Engineer: Which surface does this 72-residue minibinder cover? The target is an LmbE family protein from Tetrasphaera japonica.

Target sequence: MTDLRKRTLHLPDGEADKRRTTLGLLPTGRRYRRAFEPGCSLGLMTRLLAERCDEVVAWDVSETAVSRARERCRDLTGVEVCRGAVPASWPDGRFDLVVLSEIGYFLQEEELARTLRLTVDALVEDGIVLLCHWRHPVDGWALDGEDVNAVFASSPSLRVEGTHEADDFVAIMLSRPGAGAP

Starting binder: MFFDEEELEVFLEILVEKIQFVAKKFGKKDLTFEEFLRLFIRFQPGNSEFGFTRKEIRHYARKAYRKYLRNQ

Predicted complex (target, then binder):
Amino acid sequence: MTDLRKRTLHLPDGEADKRRTTLGLLPTGRRYRRAFEPGCSLGLMTRLLAERCDEVVAWDVSETAVSRARERCRDLTGVEVCRGAVPASWPDGRFDLVVLSEIGYFLQEEELARTLRLTVDALVEDGIVLLCHWRHPVDGWALDGEDVNAVFASSPSLRVEGTHEADDFVAIMLSRPGAGAP
Amino acid sequence: MFFDEEELEVFLEILVEKIQFVAKKFGKKDLTFEEFLRLFIRFQPGNSEFGFTRKEIRHYARKAYRKYLRNQ
Repeated sequence: MTDLRKRTLHLPDGEADKRRTTLGLLPTGRRYRRAFEPGCSLGLMTRLLAERCDEVVAWDVSETAVSRARERCRDLTGVEVCRGAVPASWPDGRFDLVVLSEIGYFLQEEELARTLRLTVDALVEDGIVLLCHWRHPVDGWALDGEDVNAVFASSPSLRVEGTHEADDFVAIMLSRPGAGAP
Repeated sequence: MFFDEEELEVFLEILVEKIQFVAKKFGKKDLTFEEFLRLFIRFQPGNSEFGFTRKEIRHYARKAYRKYLRNQ
């Protein structure tokens, strides 16, 4: 049996470590013009994205989440928080960063496929998709984080650039290759 | 980054709303409190790692779930 103190000692930084690890996959020093984050929840990742992005478009289906994320980010310019659900709708314009954290397994298979198409179409050349999802099966859900990663990695329009596998989550970075890529 | 009791409660309210939104969208039955709590524990396996005991988590999860039901 694993030492219970080790499990308890992970508590204060568990979610912060996951967010930092996911963003750590991004190329060092790269700044982004416009990021899209569906499923922003309390806006914690949204604030971190704002440090590296000129603009962040953050969506959530929960009005409670939108209200709290707006409050958390009210001192930031360039952050827009709205109520919205992918793939039923999608924001206008192009993005050089799309972050899908803990939302993919809330989608049915057809919705996930549509989300992939919308993501690819919205990315600029050399744009990046970051995925971060719980990796274990969840009782009553058809998809888990490994399934979401597999769907995105199967796209001929995206190339896997990096992966971080932790015990409980998996983060993966994919890029849309530029013209002249092999 | 630590949740205080208020932020934990709000997080649980958001999670209830999100899970039930998915269930309603696809014609699935609303989850019972025990089903919701089981998903929360599995989805966040180190719940004691937020500085709260399992008893406290259950308490705030029940508050969030009951609030959701009252607002329907």

Analyst: A patchwork of loops and helices. The binder's first helix runs past the target's L42, S62, T64 and R68, and its second meets the aromatic Y105, F106 and W141. All structures and outcomes here are computed, with no binder made or tested.

Engineer: The first round is E6R/F50Y. Binder E6 forms a salt bridge with target R68, and F50 rests on target E15. Is binding gained or reduced?

Analyst: Neither; predicted binding is about unchanged. The pose shifts, R6 has no stable partner, and Y50 grazes target T8, L11 and P12. That bridge seems dispensable.

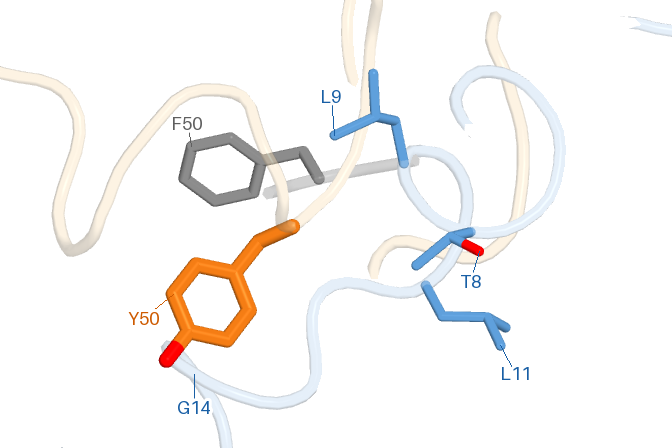
F50Y near target T8, L9, L11 and G14, with the old side chain gray, the new orange and the target blue. Dashes in these pictures mark polar contacts in a single prediction; the text goes by what most predictions agree on, which may be fewer bonds.

Engineer: Binder F2 has no lasting contact. F2L would impair recognition. True?

Analyst: Not true; modelled recognition stays steady. L2 reaches target T8, apparently too small a gain to matter.

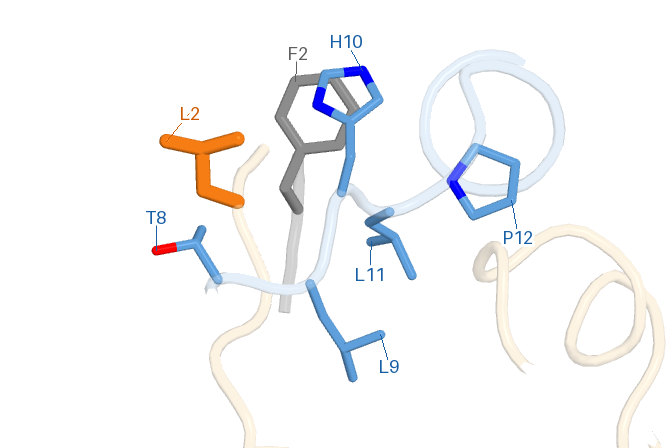
F2L beside target T8 through P12.

Engineer: Binder F21 lies against target V61 and A85, and P45 against target W134 and D168. Could F21Y/P45K tighten the hold?

Analyst: Yes, a far tighter predicted hold, making this the current lead. Y21 keeps both partners and K45 keeps W134. The pose shifts, giving up some contacts with target L42 and R72, while binder E17 and K25 gain hydrogen bonds to the backbone of target T64 and F106, respectively. That reseating may explain the gain, but neither edit can be credited alone.

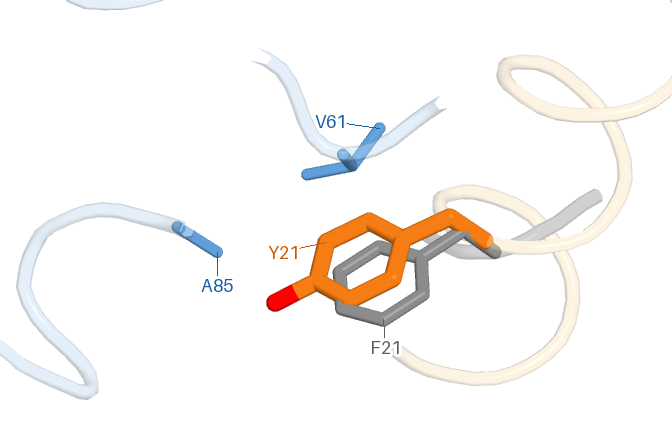
F21Y with target V61 and A85.

Engineer: In the current lead's loop, E49 pairs with target R19 and touches L42 and L44. Does E49Y reduce binding?

Analyst: Yes, it reduces predicted binding. Y49 moves to target G14 and W134, and the pose shifts, costing binder E17 its bond to the T64 backbone and Y21 its contact with target A85. The bulky ring probably unseats the binder.

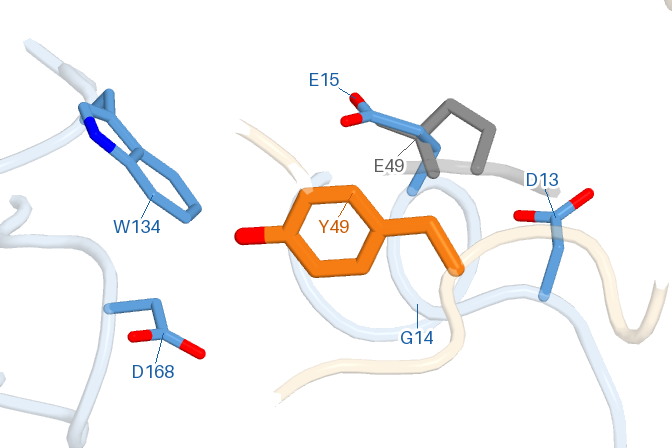
E49Y near target G14, E15 and W134, with the old binder overlaid on the new pose.

Engineer: Binder F3 touches target L11, and E6 pairs with target R68. Summarise the consequence of F3Q/E6D.

Analyst: Essentially unaltered binding is predicted. Neither new residue keeps a contact, suggesting that this lead depends little on either.

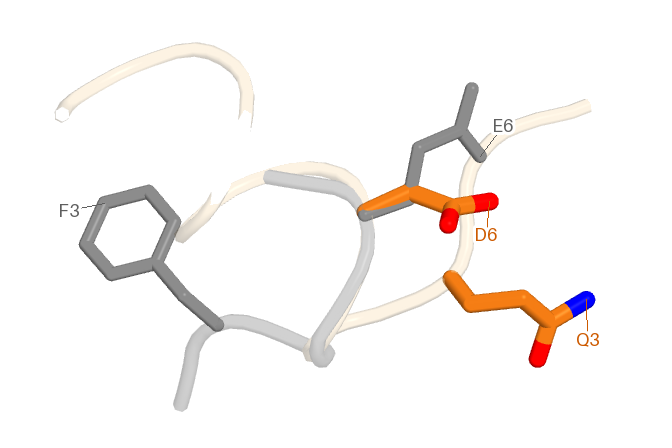
F3Q/E6D, with no target residue close enough to draw.

Engineer: Binder F2 now lies on target T8 and H10, while H59 has no regular partner. Would swapping the current lead for F2M/H59R improve our hit?

Analyst: No, it's a lateral change in the predictions. Neither M2 nor R59 engages the target. Binder E7 regains a salt bridge with target R72, perhaps offsetting the loss.

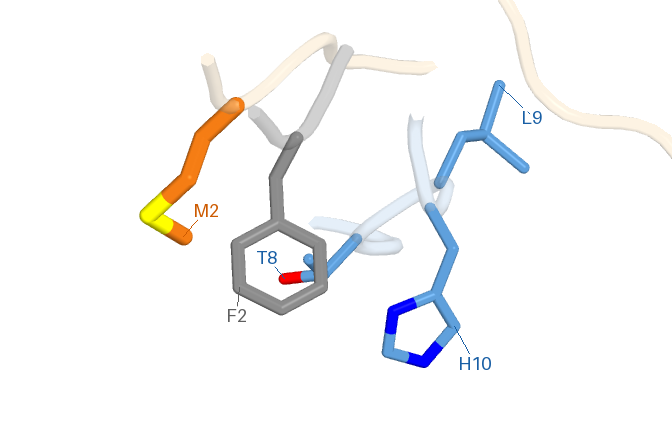
F2M near target T8, L9 and H10.

Engineer: Binder F26 meets target F106, Q108 and W141, and K45 meets target W134. Is binding gained or reduced with F26T/K45V?

Analyst: Neither, by prediction. Small T26 only brushes Q108, while V45 keeps W134, so that contact needs no charge. Binder R42 picks up target W141, possibly compensating for the missing ring.

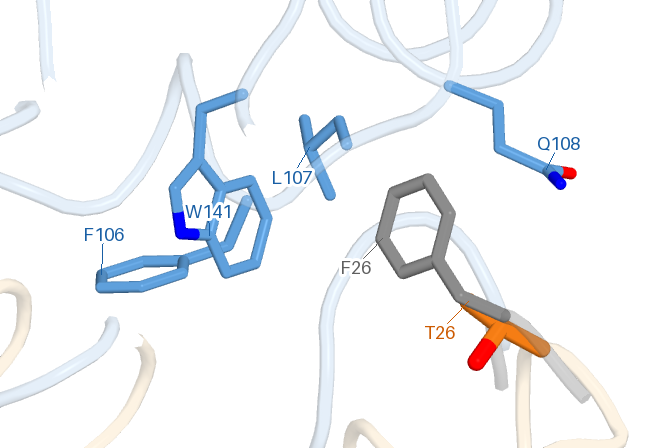
F26T near target F106, Q108 and W141.

Engineer: Binder M1 touches target L11, and E13 skims target T64. M1H/E13T would impair recognition. True?

Analyst: Not true; computed recognition holds steady. H1 loses contact as T13 settles against T64, possibly an even trade.

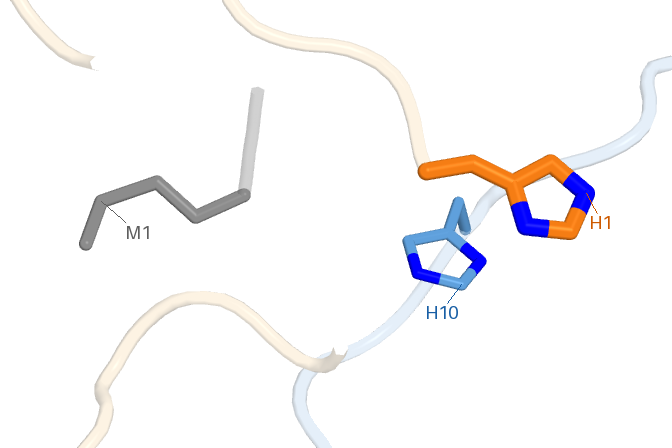
M1H near target H10, with the old binder overlaid on the new pose.

Engineer: Binder K28 grazes target G140 and W141, and G51 grazes target H10 and P12. Could K28Y/G51V tighten the hold?

Analyst: No, the predicted hold stays similar. Y28 finds no partner and V51 leans on P12. Both loop positions look peripheral.

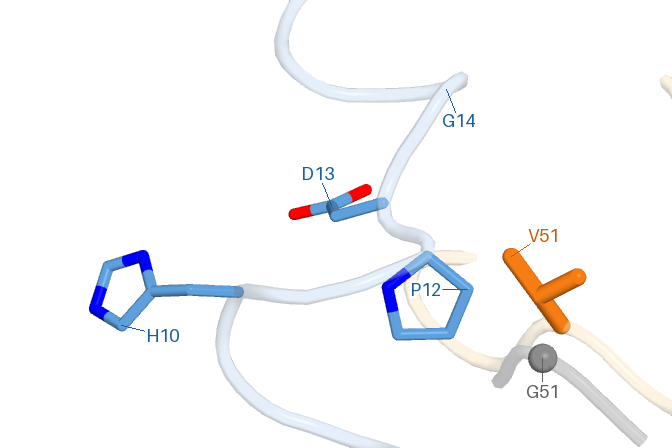
G51V near target H10, P12, D13 and G14.

Engineer: Binder V22 sits against target F106 and W141, and N47 just reaches target G39, S41 and E102. Does V22Y/N47T reduce binding?

Analyst: No, modelled binding holds. Y22 keeps only F106, and T47 gains a backbone hydrogen bond with S41, while binder K25 loses its bond to F106. These may cancel out.

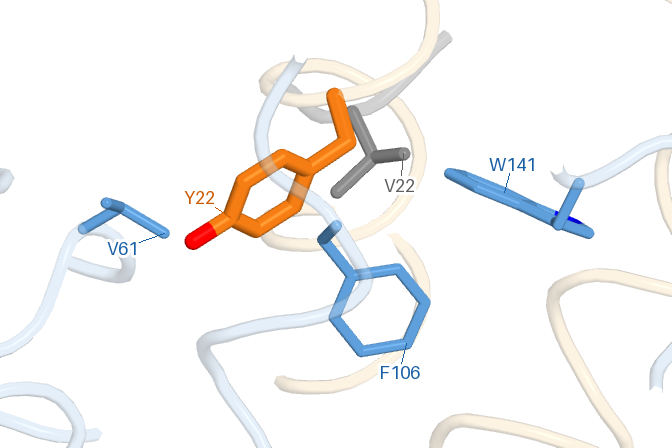
V22Y among target V61, F106 and W141.

Engineer: Binder E5 rests against target R5. Summarise the consequence of E5D.

Analyst: Predicted binding is about the same. The shorter acid only skims target R7, so the original contact probably contributes little.

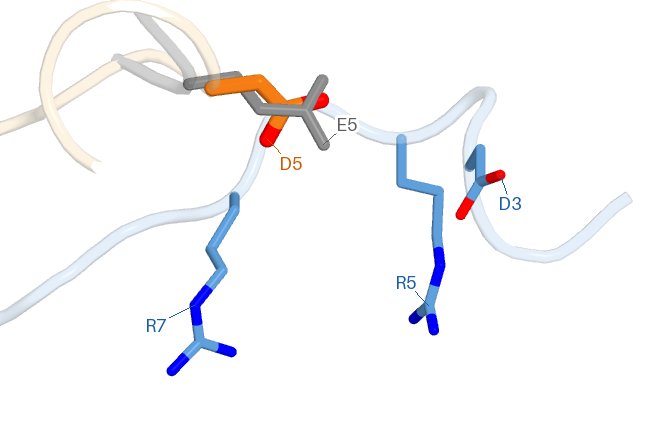
E5D near target D3, R5 and R7.

Engineer: Binder F2 touches target T8 and H10. E17 hydrogen-bonds to target S62 and T64, and to the backbone of E63 and T64. Would swapping to F2I/E17D improve our hit?

Analyst: No, the predictions make it a sideways move. I2 keeps H10, and D17 still bonds to S62. A shorter carboxylate with fewer bonds apparently suffices.

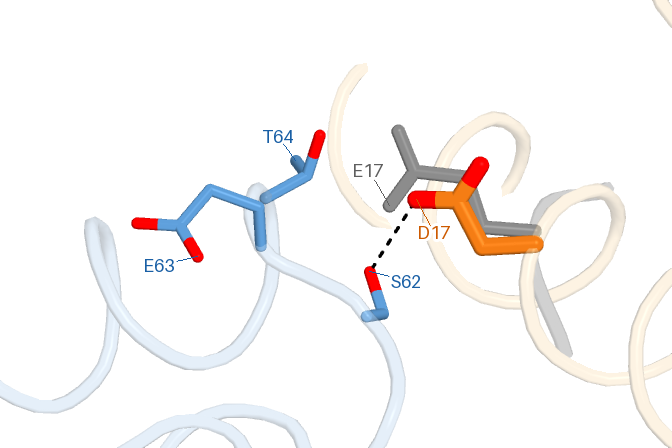
E17D beside target S62, E63 and T64.

Engineer: Binder K25 pairs with target E111 and bonds to the F106 backbone. E49 has its bridge to target R19 and touches L42 and L44. Is binding gained or reduced with K25E/E49I?

Analyst: Neither; the prediction barely moves. E25 makes a backbone hydrogen bond with target Q108 but brings a like charge near E111, and I49 keeps L44. Both salt bridges look expendable, though the contacts don't explain why the repulsion is tolerated.

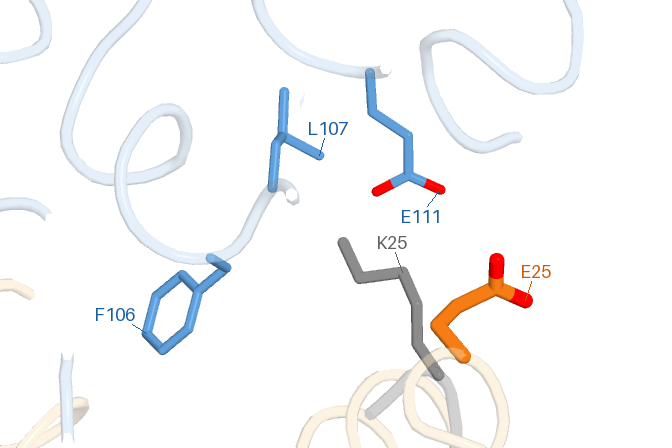
K25E near target F106, L107 and E111.

Engineer: Again, binder F2 lies on target T8 and H10, and E17 bonds to target S62 through T64. F2Y/E17A would impair recognition. True?

Analyst: True, predicted recognition is severely impaired. Y2 keeps both contacts, whereas A17 touches S62 without any hydrogen bond. The edits aren't separated, but position 2 tolerates several replacements, so I suspect the lost carboxylate, which can satisfy the target's hydroxyl and backbone NH groups.

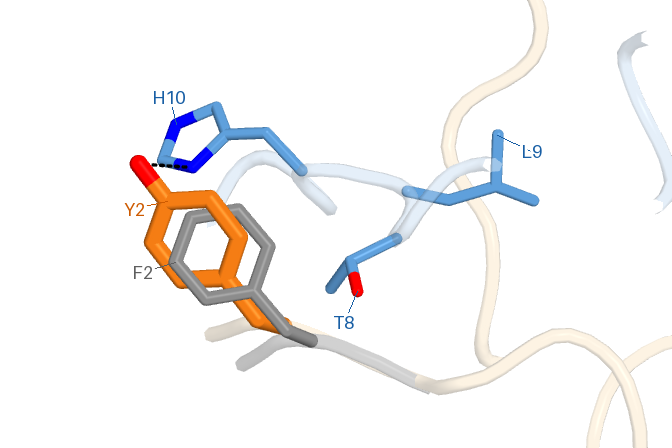
F2Y beside target T8, L9 and H10.

Engineer: Binder E13 skims target T64, and E49 contacts target R19, L42 and L44. Could E13Q/E49P tighten the hold?

Analyst: Yes, the modelled hold is tighter, and this becomes the current lead. Q13 lies against T64. P49 keeps L44 and bonds backbone to backbone with target G14, as binder M1 now does with target D13. Y49 also makes the G14 bond, so that alone can't explain it. Compact proline may steady the loop without displacing the binder, though Q13 could contribute too.

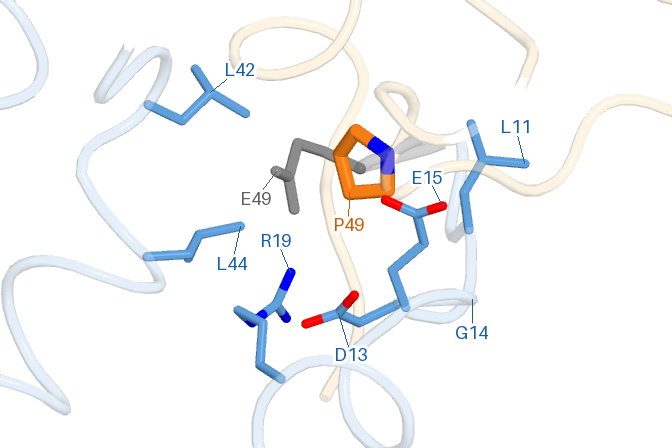
E49P near target G14, R19, L42 and L44.

Engineer: In this lead, binder V22 touches target W141. Does V22I reduce binding?

Analyst: No, it increases predicted binding and is carried forward. I22 meets target F106 instead, as does binder N47, while binder E6 loses its bridge to target R68. Tyrosine also reaches F106 in an earlier, paired edit without a gain, so the modest size of isoleucine probably matters.

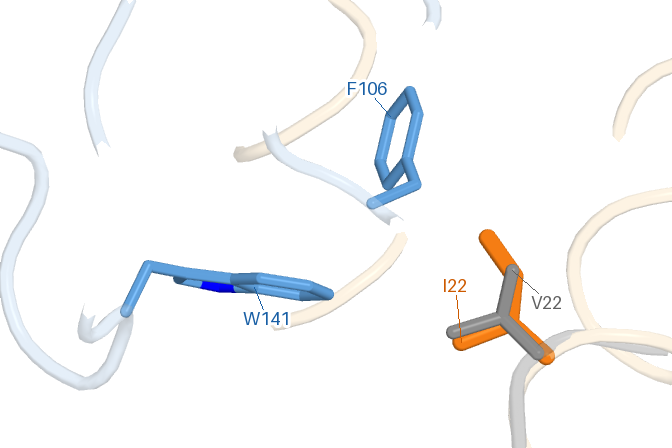
V22I with target F106 and W141.

Engineer: Which design is best overall?

Analyst: The one carrying E13Q/F21Y/V22I/P45K/E49P. It has a confidently modelled interface and is predicted to bind far better than the start.

Final binder: MFFDEEELEVFLQILVEKIQYIAKKFGKKDLTFEEFLRLFIRFQKGNSPFGFTRKEIRHYARKAYRKYLRNQ

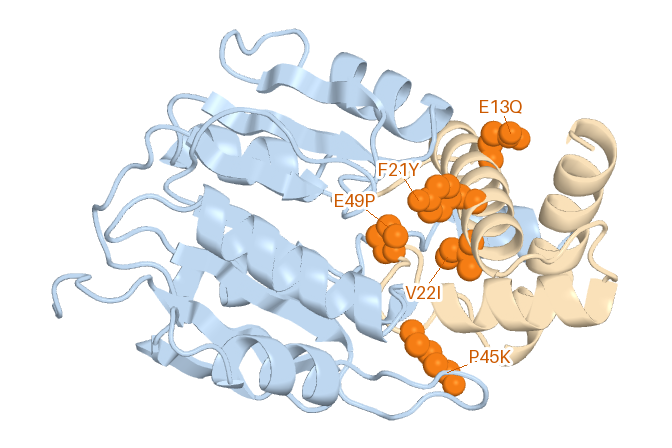
The whole final complex, with the target pale blue, the binder pale orange and the side chains that differ from the start as orange spheres.

Engineer: So what does this target want from a binder?

Analyst: The predictions favor an acid at binder position 17, facing target S62 through T64, and a mid-sized hydrophobe at 22 against target F106. They favor Y21 over target V61 and A85 together with K45 on target W134, and Q13 together with P49, each supported only as a pair.

Never varied, but part of the final interface, are binder I14 on target L42, T64 and A65, binder K18 paired with target D60, and binder L39, R42 and F43 on the aromatic patch. The binder's N-terminus and several salt bridges tolerate change. The predictions argue against a bulky ring at 49 and, less directly, against removing the hydrogen-bonding side chain at 17.